Side-chain swaps in an antibody Fv against an archaeal Halobacterial output domain-containing protein

Target, Halobacterial output domain-containing protein: MTDDSEAPADTFGVSIGVDDDALRFLVHVPSNLTAPWDDRDAFQRLVEEAVWERLDRERTLGAVGRVADAGERVELGTVTLTPDGTVVDHDLSLPET

Starting Fv, with heavy and light chains each numbered sequentially: VH: QVQLQESGPGLVKPSETLSLTCTVSGFDVLRQTWHWVRQAPGKGLEWLGVINFKRRTIYNTPFTSRLTISVDTSKNQFSLKLSSVTAADTAVYYCARLGDRALDHWGQGTLVTVSS VL: EIVLTQSPDFQSVTPKEKVTITCRASQSIGTKLHWYQQKPDQSPKLLIKHASTLQSGIPSRFSGSGSGTDFTLTINSLEAEDAATYYCQQYYSKIRTFGQGTKLEIK

This is the structural model for those sequences.
Amino acid sequence: MTDDSEAPADTFGVSIGVDDDALRFLVHVPSNLTAPWDDRDAFQRLVEEAVWERLDRERTLGAVGRVADAGERVELGTVTLTPDGTVVDHDLSLPET
Amino acid sequence: QVQLQESGPGLVKPSETLSLTCTVSGFDVLRQTWHWVRQAPGKGLEWLGVINFKRRTIYNTPFTSRLTISVDTSKNQFSLKLSSVTAADTAVYYCARLGDRALDHWGQGTLVTVSS
Amino acid sequence: EIVLTQSPDFQSVTPKEKVTITCRASQSIGTKLHWYQQKPDQSPKLLIKHASTLQSGIPSRFSGSGSGTDFTLTINSLEAEDAATYYCQQYYSKIRTFGQGTKLEIK
């Protein structure tokens, strides 16, 4: 499909923040977005979906809980997306055990 | 919008296992800390236990041998099982979310009656 | 086990009056205490965190104070909608406990 290869995309960093009571899914937004995103919730949701389609959610969040304490964050990598949710590229890994 | 909904049988026979599920919407069940609390008719609140995001549980002392709290990632739910029930276990059961160390979101509660 | 004892067990109050409810812990718990409100046939609602921090969305007529073993919930100008049962909860221990509750009703 030639349409996807021509669409603008942006690369988002992904990490899990560890709080006292919870884990937070953190999306790191590039300083200049190149694609026409509707709002922050749009890319937040799509990035989360892309990550969990590629990393086992239960295994990943379990590993984060084992390796990190409150106040820390664990990097998972990057995802490159178009606003329609097409994943152009990714570099994701489970936390080291 | 965070919502919690308790579900399960309203009637349980003595000596059997009470089993309840809390369905979570608006949050990922794996990323939060979840509590169970109950209230016998006309009585006060009784804390039962907690499961945290590391899947560790703590149970109130009277329940340590009978209570199991667990999560089901596929359904975004967490659950309570209380074995060997008696009439003293008749209560409204609430699920709740821990936020800033307090129970800041509660389900509507479900009455469970233990009766022959 | 940390026991929380509330006083009074119930109180009949007149609107616009100041109401004070106390919670006493069986050992020092610092400020690790919350207050909840429960109206008839409703789920509990968080009012005050960490002894004195007002939860978002709660009217400013509610306030909390205290540390150590003695804690107070104050309603500075009671409204009819404040008729409810109030519970303190400690989180100093990994096993949490509630007070027995204080029921307020309107005269």

All structures and binding effects described here were predicted by computation, and none was measured in the laboratory.

(1) The first design carried heavy Asp28Lys, in CDR-H1. Predicted affinity for the target worsened greatly. Heavy Asp28 had rested against Arg57, on a target helix, and formed a salt bridge with it; with lysine there, the Fv could not be placed reliably. The swap probably turned an attraction between opposite charges into a repulsion. The starting design remained the incumbent, meaning the best design so far.

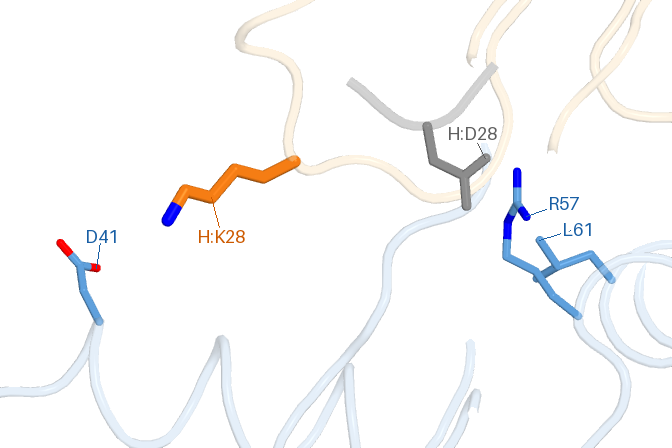
Heavy Asp28Lys overlaid on the earlier pose near target Asp41, Arg57 and Leu61, with the old side chain gray, the new one orange and target residues blue. Only one of the repeated predictions is pictured each time, with dashes for its possible hydrogen bonds; some don't hold up in repeat predictions, and the text doesn't count them.

(2) Heavy Arg31Asp in CDR-H1, with heavy Phe53Tyr and Lys54Val in CDR-H2, was a large loss for predicted binding. Heavy Arg31 had paired its backbone with that of target Leu23, lain against target Leu23 and Leu61, and formed a salt bridge with target Glu48. Heavy Phe53 had nestled among target Val18, Asp21, Ala22 and Leu23, while heavy Lys54 had hydrogen-bonded to the backbone of target Gly65. The new complex was too uncertain to interpret. An acid near target Glu48 may have been unfavorable, but no swap could be blamed individually.

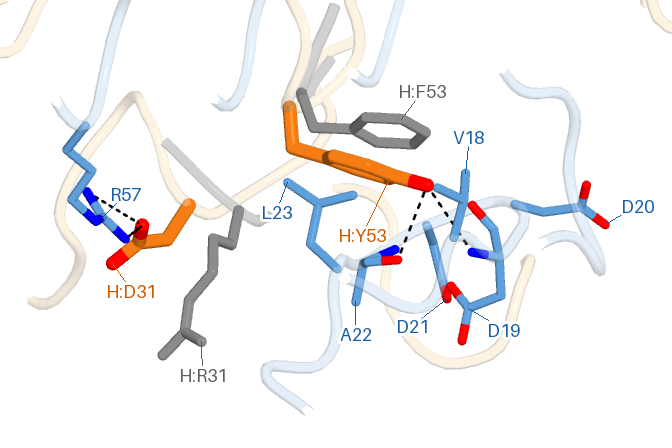
Heavy Phe53Tyr and Arg31Asp, with target Val18 through Leu23 and Arg57.

(3) Upon heavy Arg101His, in CDR-H3, the complex was predicted to form about as readily. The arginine had made salt bridges with Asp20 and Asp21 in a target loop, and its backbone had hydrogen-bonded to the latter. Histidine kept only the packing against target Asp20, while heavy Thr33 gained packing against target Asp21. The salt bridges therefore seemed dispensable, perhaps because ion pairs on a protein surface compete with water. The swap was not retained.

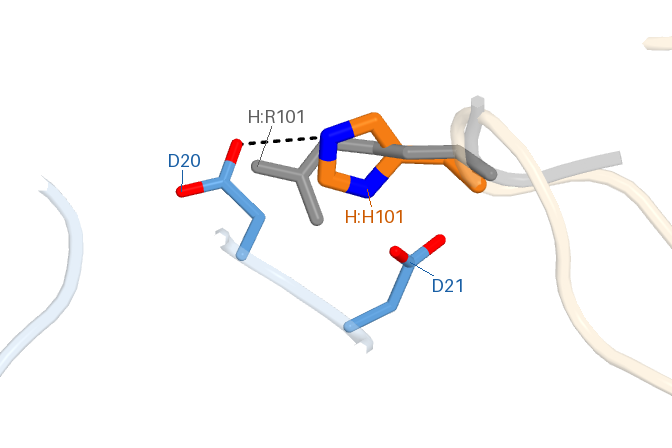
Heavy Arg101His beside target Asp20 and Asp21.

(4) The design carrying heavy Asp28Glu, Leu30Gln and Arg101Lys fell far short of the incumbent in predicted binding. No dependable arrangement of the complex emerged. The swaps at heavy 28 and 101 conserved charge but altered the reach of salt-bridging side chains. Heavy Leu30, in CDR-H1, had lain against target Arg57, Glu58 and Leu61, where polar glutamine may have been a poor substitute, although the effects could not be separated.

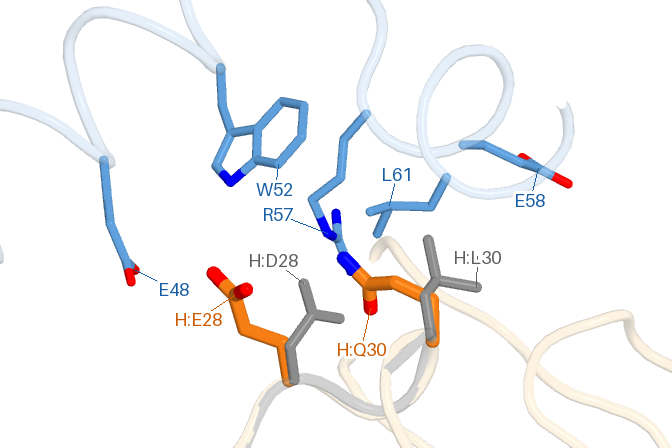
Heavy Leu30Gln and Asp28Glu overlaid on the earlier pose, with target Glu48, Trp52, Arg57, Glu58 and Leu61.

(5) Heavy Arg101Tyr was introduced alone. Predicted affinity for the target was roughly maintained. Tyrosine gave up the arginine's salt bridges and its backbone hydrogen bond to target Asp21, but leaned on target Asp20 and hydrogen-bonded to it. Heavy Thr33 again settled against target Asp21. A neutral polar ring apparently served about as well as arginine here, and the incumbent stood.

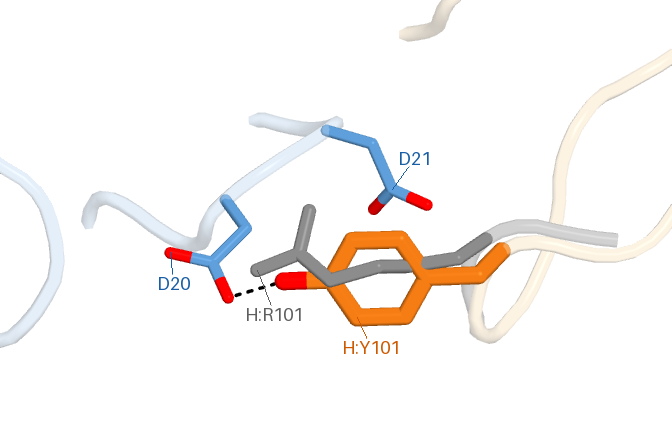
Heavy Arg101Tyr beside target Asp20 and Asp21.

(6) The combination of heavy Asp28Thr, Arg31Lys and Phe53Leu was a severe loss for modelled binding. It yielded no trustworthy structure, so the new contacts were unknown. Threonine lacked the charge that had paired with target Arg57, lysine offered a shorter reach toward target Glu48, and leucine presented less surface than the aromatic ring to the patch around target Val18 and Leu23. Any of these could have contributed.

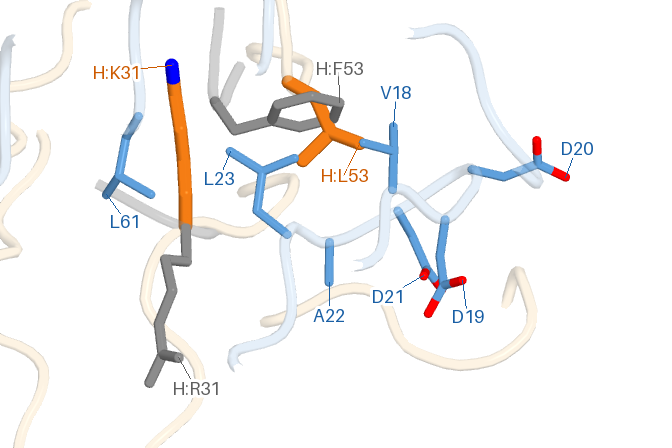
Heavy Arg31Lys and Phe53Leu, with target Val18 through Leu23 and Leu61.

(7) Upon heavy Gln32Glu and Lys54Arg, the complex was predicted to form more readily. Heavy 32, in CDR-H1, only grazed target Asp21 and Ala22 both before and after. Heavy Arg54 preserved the lysine's contacts with target Gly65 and added a hydrogen bond to the backbone of target Ala68. Arginine's broad guanidinium group can span neighboring carbonyls where a helix gives way to a loop, which made it the likelier contributor, though neither swap was tested alone. This design became the incumbent.

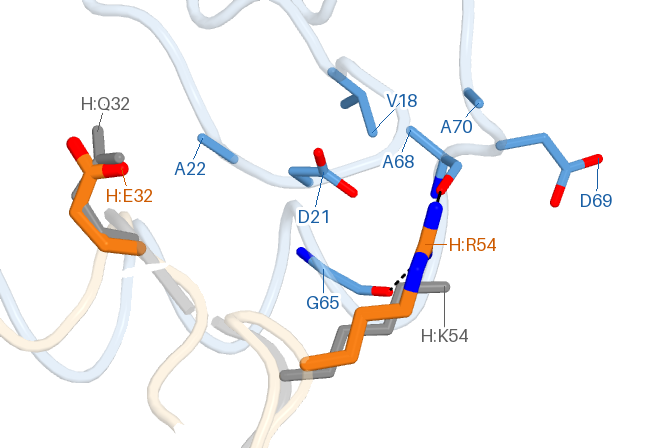
Heavy Lys54Arg and Gln32Glu, with target Val18, Asp21, Ala22, Gly65 and Ala68 through Ala70.

(8) The design carrying heavy Arg31Met outperformed the incumbent in predicted binding. Methionine lost the salt bridge to target Glu48 but kept the backbone pairing with target Leu23, and its packing spread from target Leu23 and Leu61 to include target Arg24 and Phe25. A flexible, uncharged side chain plausibly suited this largely hydrophobic site between strand and helix. Target Arg24 also gained a salt bridge with heavy Glu32, while coming close to the like charge of heavy Arg97. The swap was carried forward.

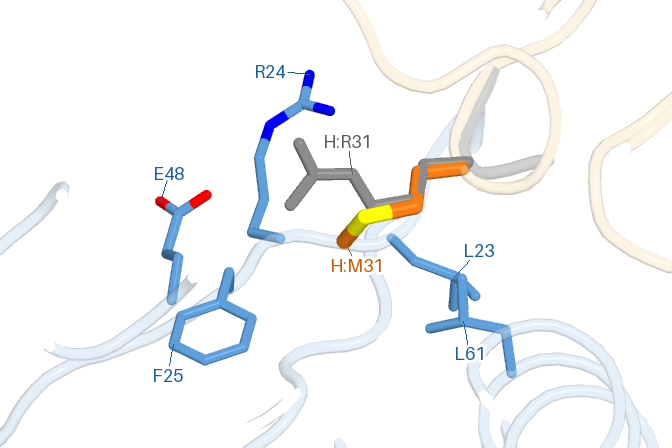
Heavy Arg31Met among target Leu23, Arg24, Phe25, Glu48 and Leu61.

(9) Heavy Phe53Leu, Arg54Ser and Asp100Ile were introduced together. Predicted affinity for the target worsened sharply, and the position of the Fv became uncertain. Heavy Asp100, in CDR-H3, had only brushed target Asp21 in the incumbent, so suspicion fell more on the CDR-H2 swaps. Leucine removed the ring that had met the target loop, and serine was probably too short to reach the backbone of target Gly65 and Ala68.

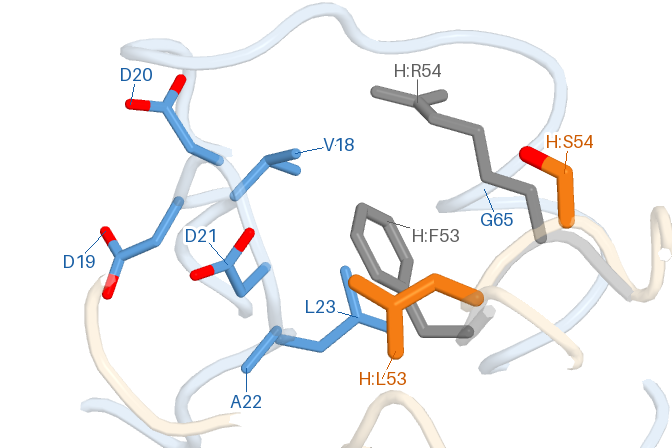
Heavy Phe53Leu and Arg54Ser overlaid on the earlier pose, with target Val18 through Leu23 and Gly65.

(10) Heavy Arg54Lys, with light Lys94Gly and Arg96Tyr in CDR-L3, was a loss for predicted binding. Heavy Lys54 stayed against target Gly65 and formed a salt bridge with target Asp69, but the hydrogen bonds to the backbone of target Gly65 and Ala68 disappeared. Heavy Thr33 gained a backbone pairing with target Asp21. Neither light position touched the target consistently, before or after. The result fitted a preference for arginine at heavy 54, although indirect effects of the light swaps could not be excluded.

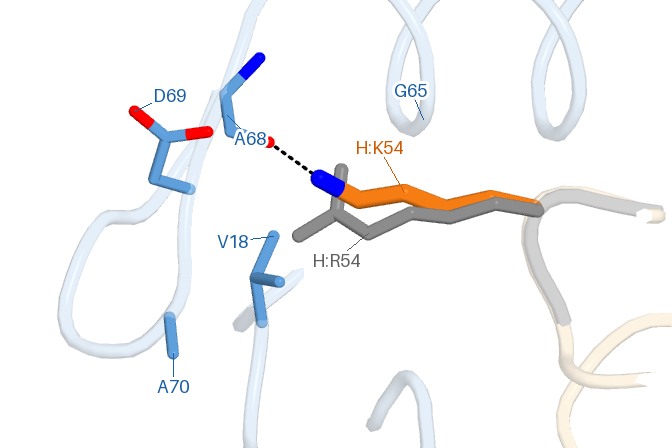
Heavy Arg54Lys, with target Val18, Gly65, Ala68, Asp69 and Ala70.

(11) Upon heavy Asp28Glu, Arg97Glu and Arg101Asp, the complex was predicted to form far less readily. No well-defined binding geometry was obtained. An acid at heavy 97, in CDR-H3, might have relieved the repulsion with target Arg24, but heavy Asp101 put negative charge where target Asp20 and Asp21 would be expected to repel it. The longer heavy Glu28 may also have disturbed the salt bridge with target Arg57.

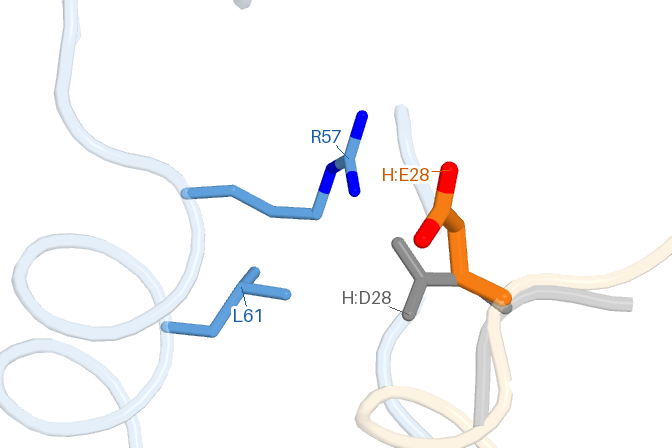
Heavy Asp28Glu near target Arg57 and Leu61.

(12) The design carrying heavy Leu30Tyr greatly underperformed the incumbent in computed binding. Leucine had fitted against target Arg57, Glu58 and Leu61, whereas tyrosine retained only the last of these. Heavy Thr73, in the framework, also lost its hydrogen bonds to target Arg57 and Glu58. The larger ring probably pushed this part of the Fv off the helix, so that the cost extended beyond the swapped residue.

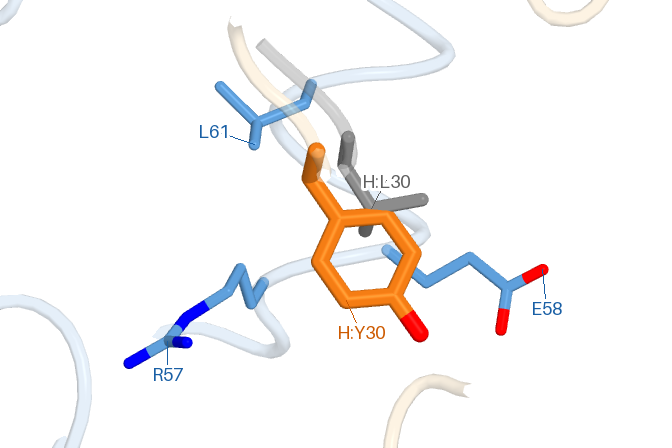
Heavy Leu30Tyr beside target Arg57, Glu58 and Leu61.

(13) Heavy Arg101His was tried again, now on the updated incumbent. Predicted affinity for the target was essentially maintained. Histidine forfeited the salt bridges but kept the packing against target Asp20 and, this time, the hydrogen bond from its backbone to target Asp21. Heavy Thr33 gained a backbone pairing with that same aspartate. Tolerance of histidine thus held in both backgrounds, and the incumbent kept its arginine.

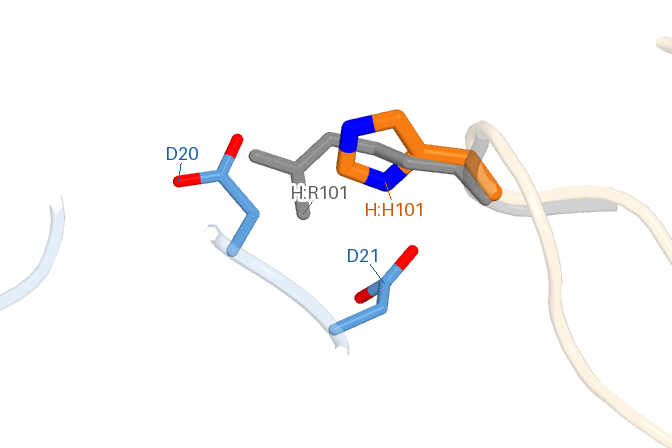
Heavy Arg101His with target Asp20 and Asp21.

(14) Heavy Met31Trp was a large loss for predicted binding. Methionine had been tucked among target Leu23, Arg24, Phe25 and Leu61; the tryptophan design could not be positioned with any certainty. Hydrophobicity alone was apparently insufficient. The rigid indole was probably too bulky for a site that had accepted the slender chains of arginine and methionine.

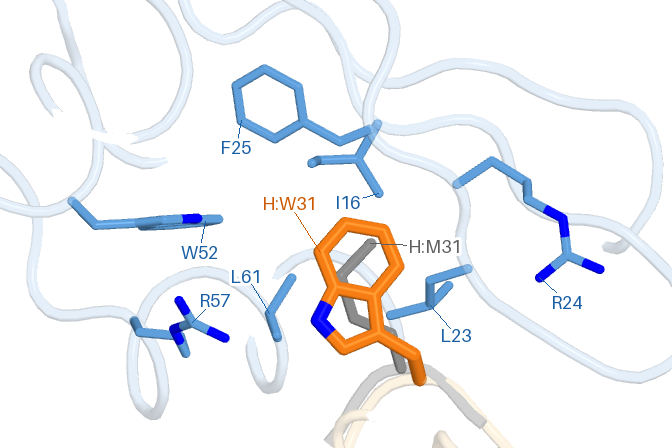
Heavy Met31Trp among target Ile16, Leu23, Arg24, Phe25, Trp52, Arg57 and Leu61.

(15) Upon heavy Thr33Arg and Phe53Ile, the complex was expected to form much less readily. Its structure was left unresolved. Heavy Thr33, in CDR-H1, had hydrogen-bonded to the backbone of target Asp21, and heavy Phe53 had covered the same loop. A long arginine may have crowded that close approach, and branched isoleucine may have replaced the flat ring poorly, but neither effect was isolated.

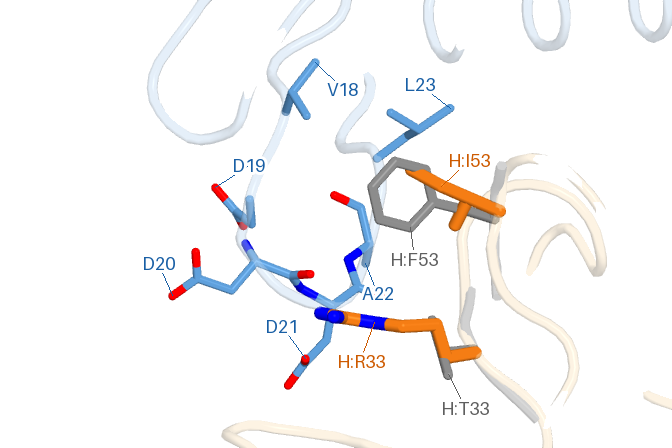
Heavy Phe53Ile and Thr33Arg overlaid on the earlier pose, with target Val18 through Leu23.

(16) The design carrying heavy Glu32Gln, Arg56Lys and Arg101Lys surpassed the incumbent in predicted binding. Restoring heavy Gln32 removed the salt bridge with target Arg24, but heavy Arg97 also no longer sat near that positive charge. Heavy Lys101 kept the salt bridges with target Asp20 and Asp21, lost the backbone hydrogen bond, and shifted its packing to the latter aspartate. Heavy Thr33 gained both packing and backbone pairing with target Asp21. Heavy 56, in CDR-H2, made no persistent contact in either form. A closer fit at the acidic loop and less repulsion may both have helped, though no single swap could be credited. All three were kept.

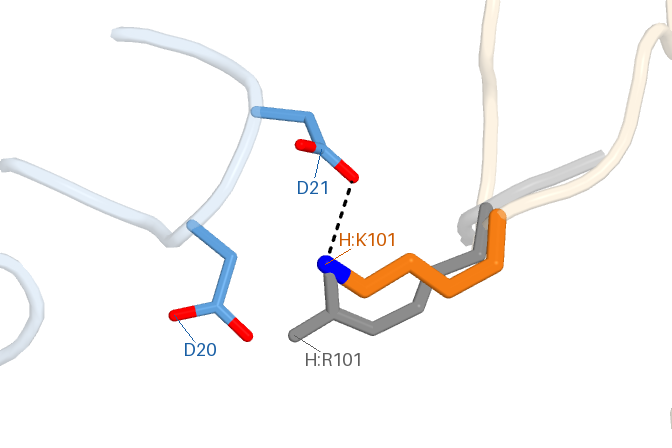
Heavy Arg101Lys beside target Asp20 and Asp21.

(17) Heavy Val29Tyr, Phe53Val and Lys101Asn were introduced together. Predicted affinity for the target worsened greatly, leaving no reliable model of the new contacts. Heavy Val29, in CDR-H1, had scarcely reached target Arg57, but a bulky tyrosine might have distorted the antibody loop. Valine offered the target much less surface than heavy Phe53, and asparagine could not reproduce the salt bridges of heavy Lys101. Since other neutral residues had been tolerated at heavy 101, the lost charge alone seemed an unlikely explanation.

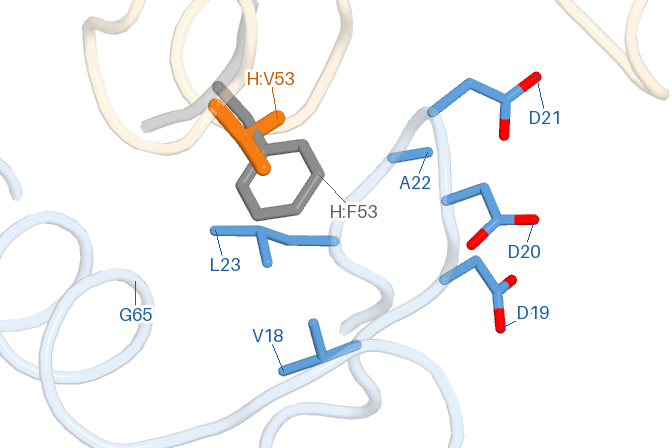
Heavy Phe53Val, with target Val18 through Leu23 and Gly65.

Design 16 was the best overall and was predicted to bind far better than the starting Fv. It differed from the start by heavy Arg31Met, Lys54Arg, Arg56Lys and Arg101Lys, with the light chain unchanged.

Final Fv: VH: QVQLQESGPGLVKPSETLSLTCTVSGFDVLMQTWHWVRQAPGKGLEWLGVINFRRKTIYNTPFTSRLTISVDTSKNQFSLKLSSVTAADTAVYYCARLGDKALDHWGQGTLVTVSS VL: EIVLTQSPDFQSVTPKEKVTITCRASQSIGTKLHWYQQKPDQSPKLLIKHASTLQSGIPSRFSGSGSGTDFTLTINSLEAEDAATYYCQQYYSKIRTFGQGTKLEIK

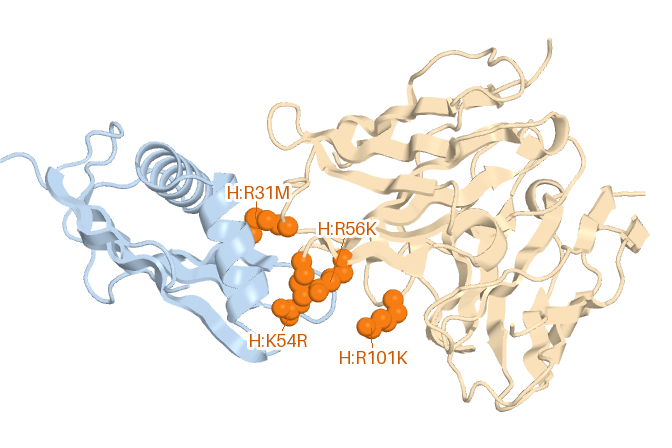
The whole final complex, with the target pale blue, the Fv pale orange and side chains that differ from the start as orange spheres.

The predictions favored an interface carried by the heavy chain. Along the target helix, they favored heavy Asp28 opposite target Arg57, a compact hydrophobic leucine at heavy 30, and hydrogen bonds from heavy Thr73. Between helix and strand, heavy 31 did best as a flexible, nonpolar methionine. Heavy 54 appeared to prefer arginine, which reached the backbone of target Gly65 and Ala68. At the target's acidic loop, the best design used small, hydrogen-bonding heavy Thr33, aromatic heavy Phe53, nonpolar heavy Leu98 and positive heavy Lys101, although histidine and tyrosine had matched arginine at that last position.

The predictions most clearly disfavored a positive charge at heavy 28 and bulky aromatic rings at heavy 30 or 31. Every design that replaced heavy Phe53, lengthened heavy Asp28, enlarged heavy Thr33 or placed an acid at heavy 31 or 101 also fared far worse, but those cautions rested on combined swaps and were less certain.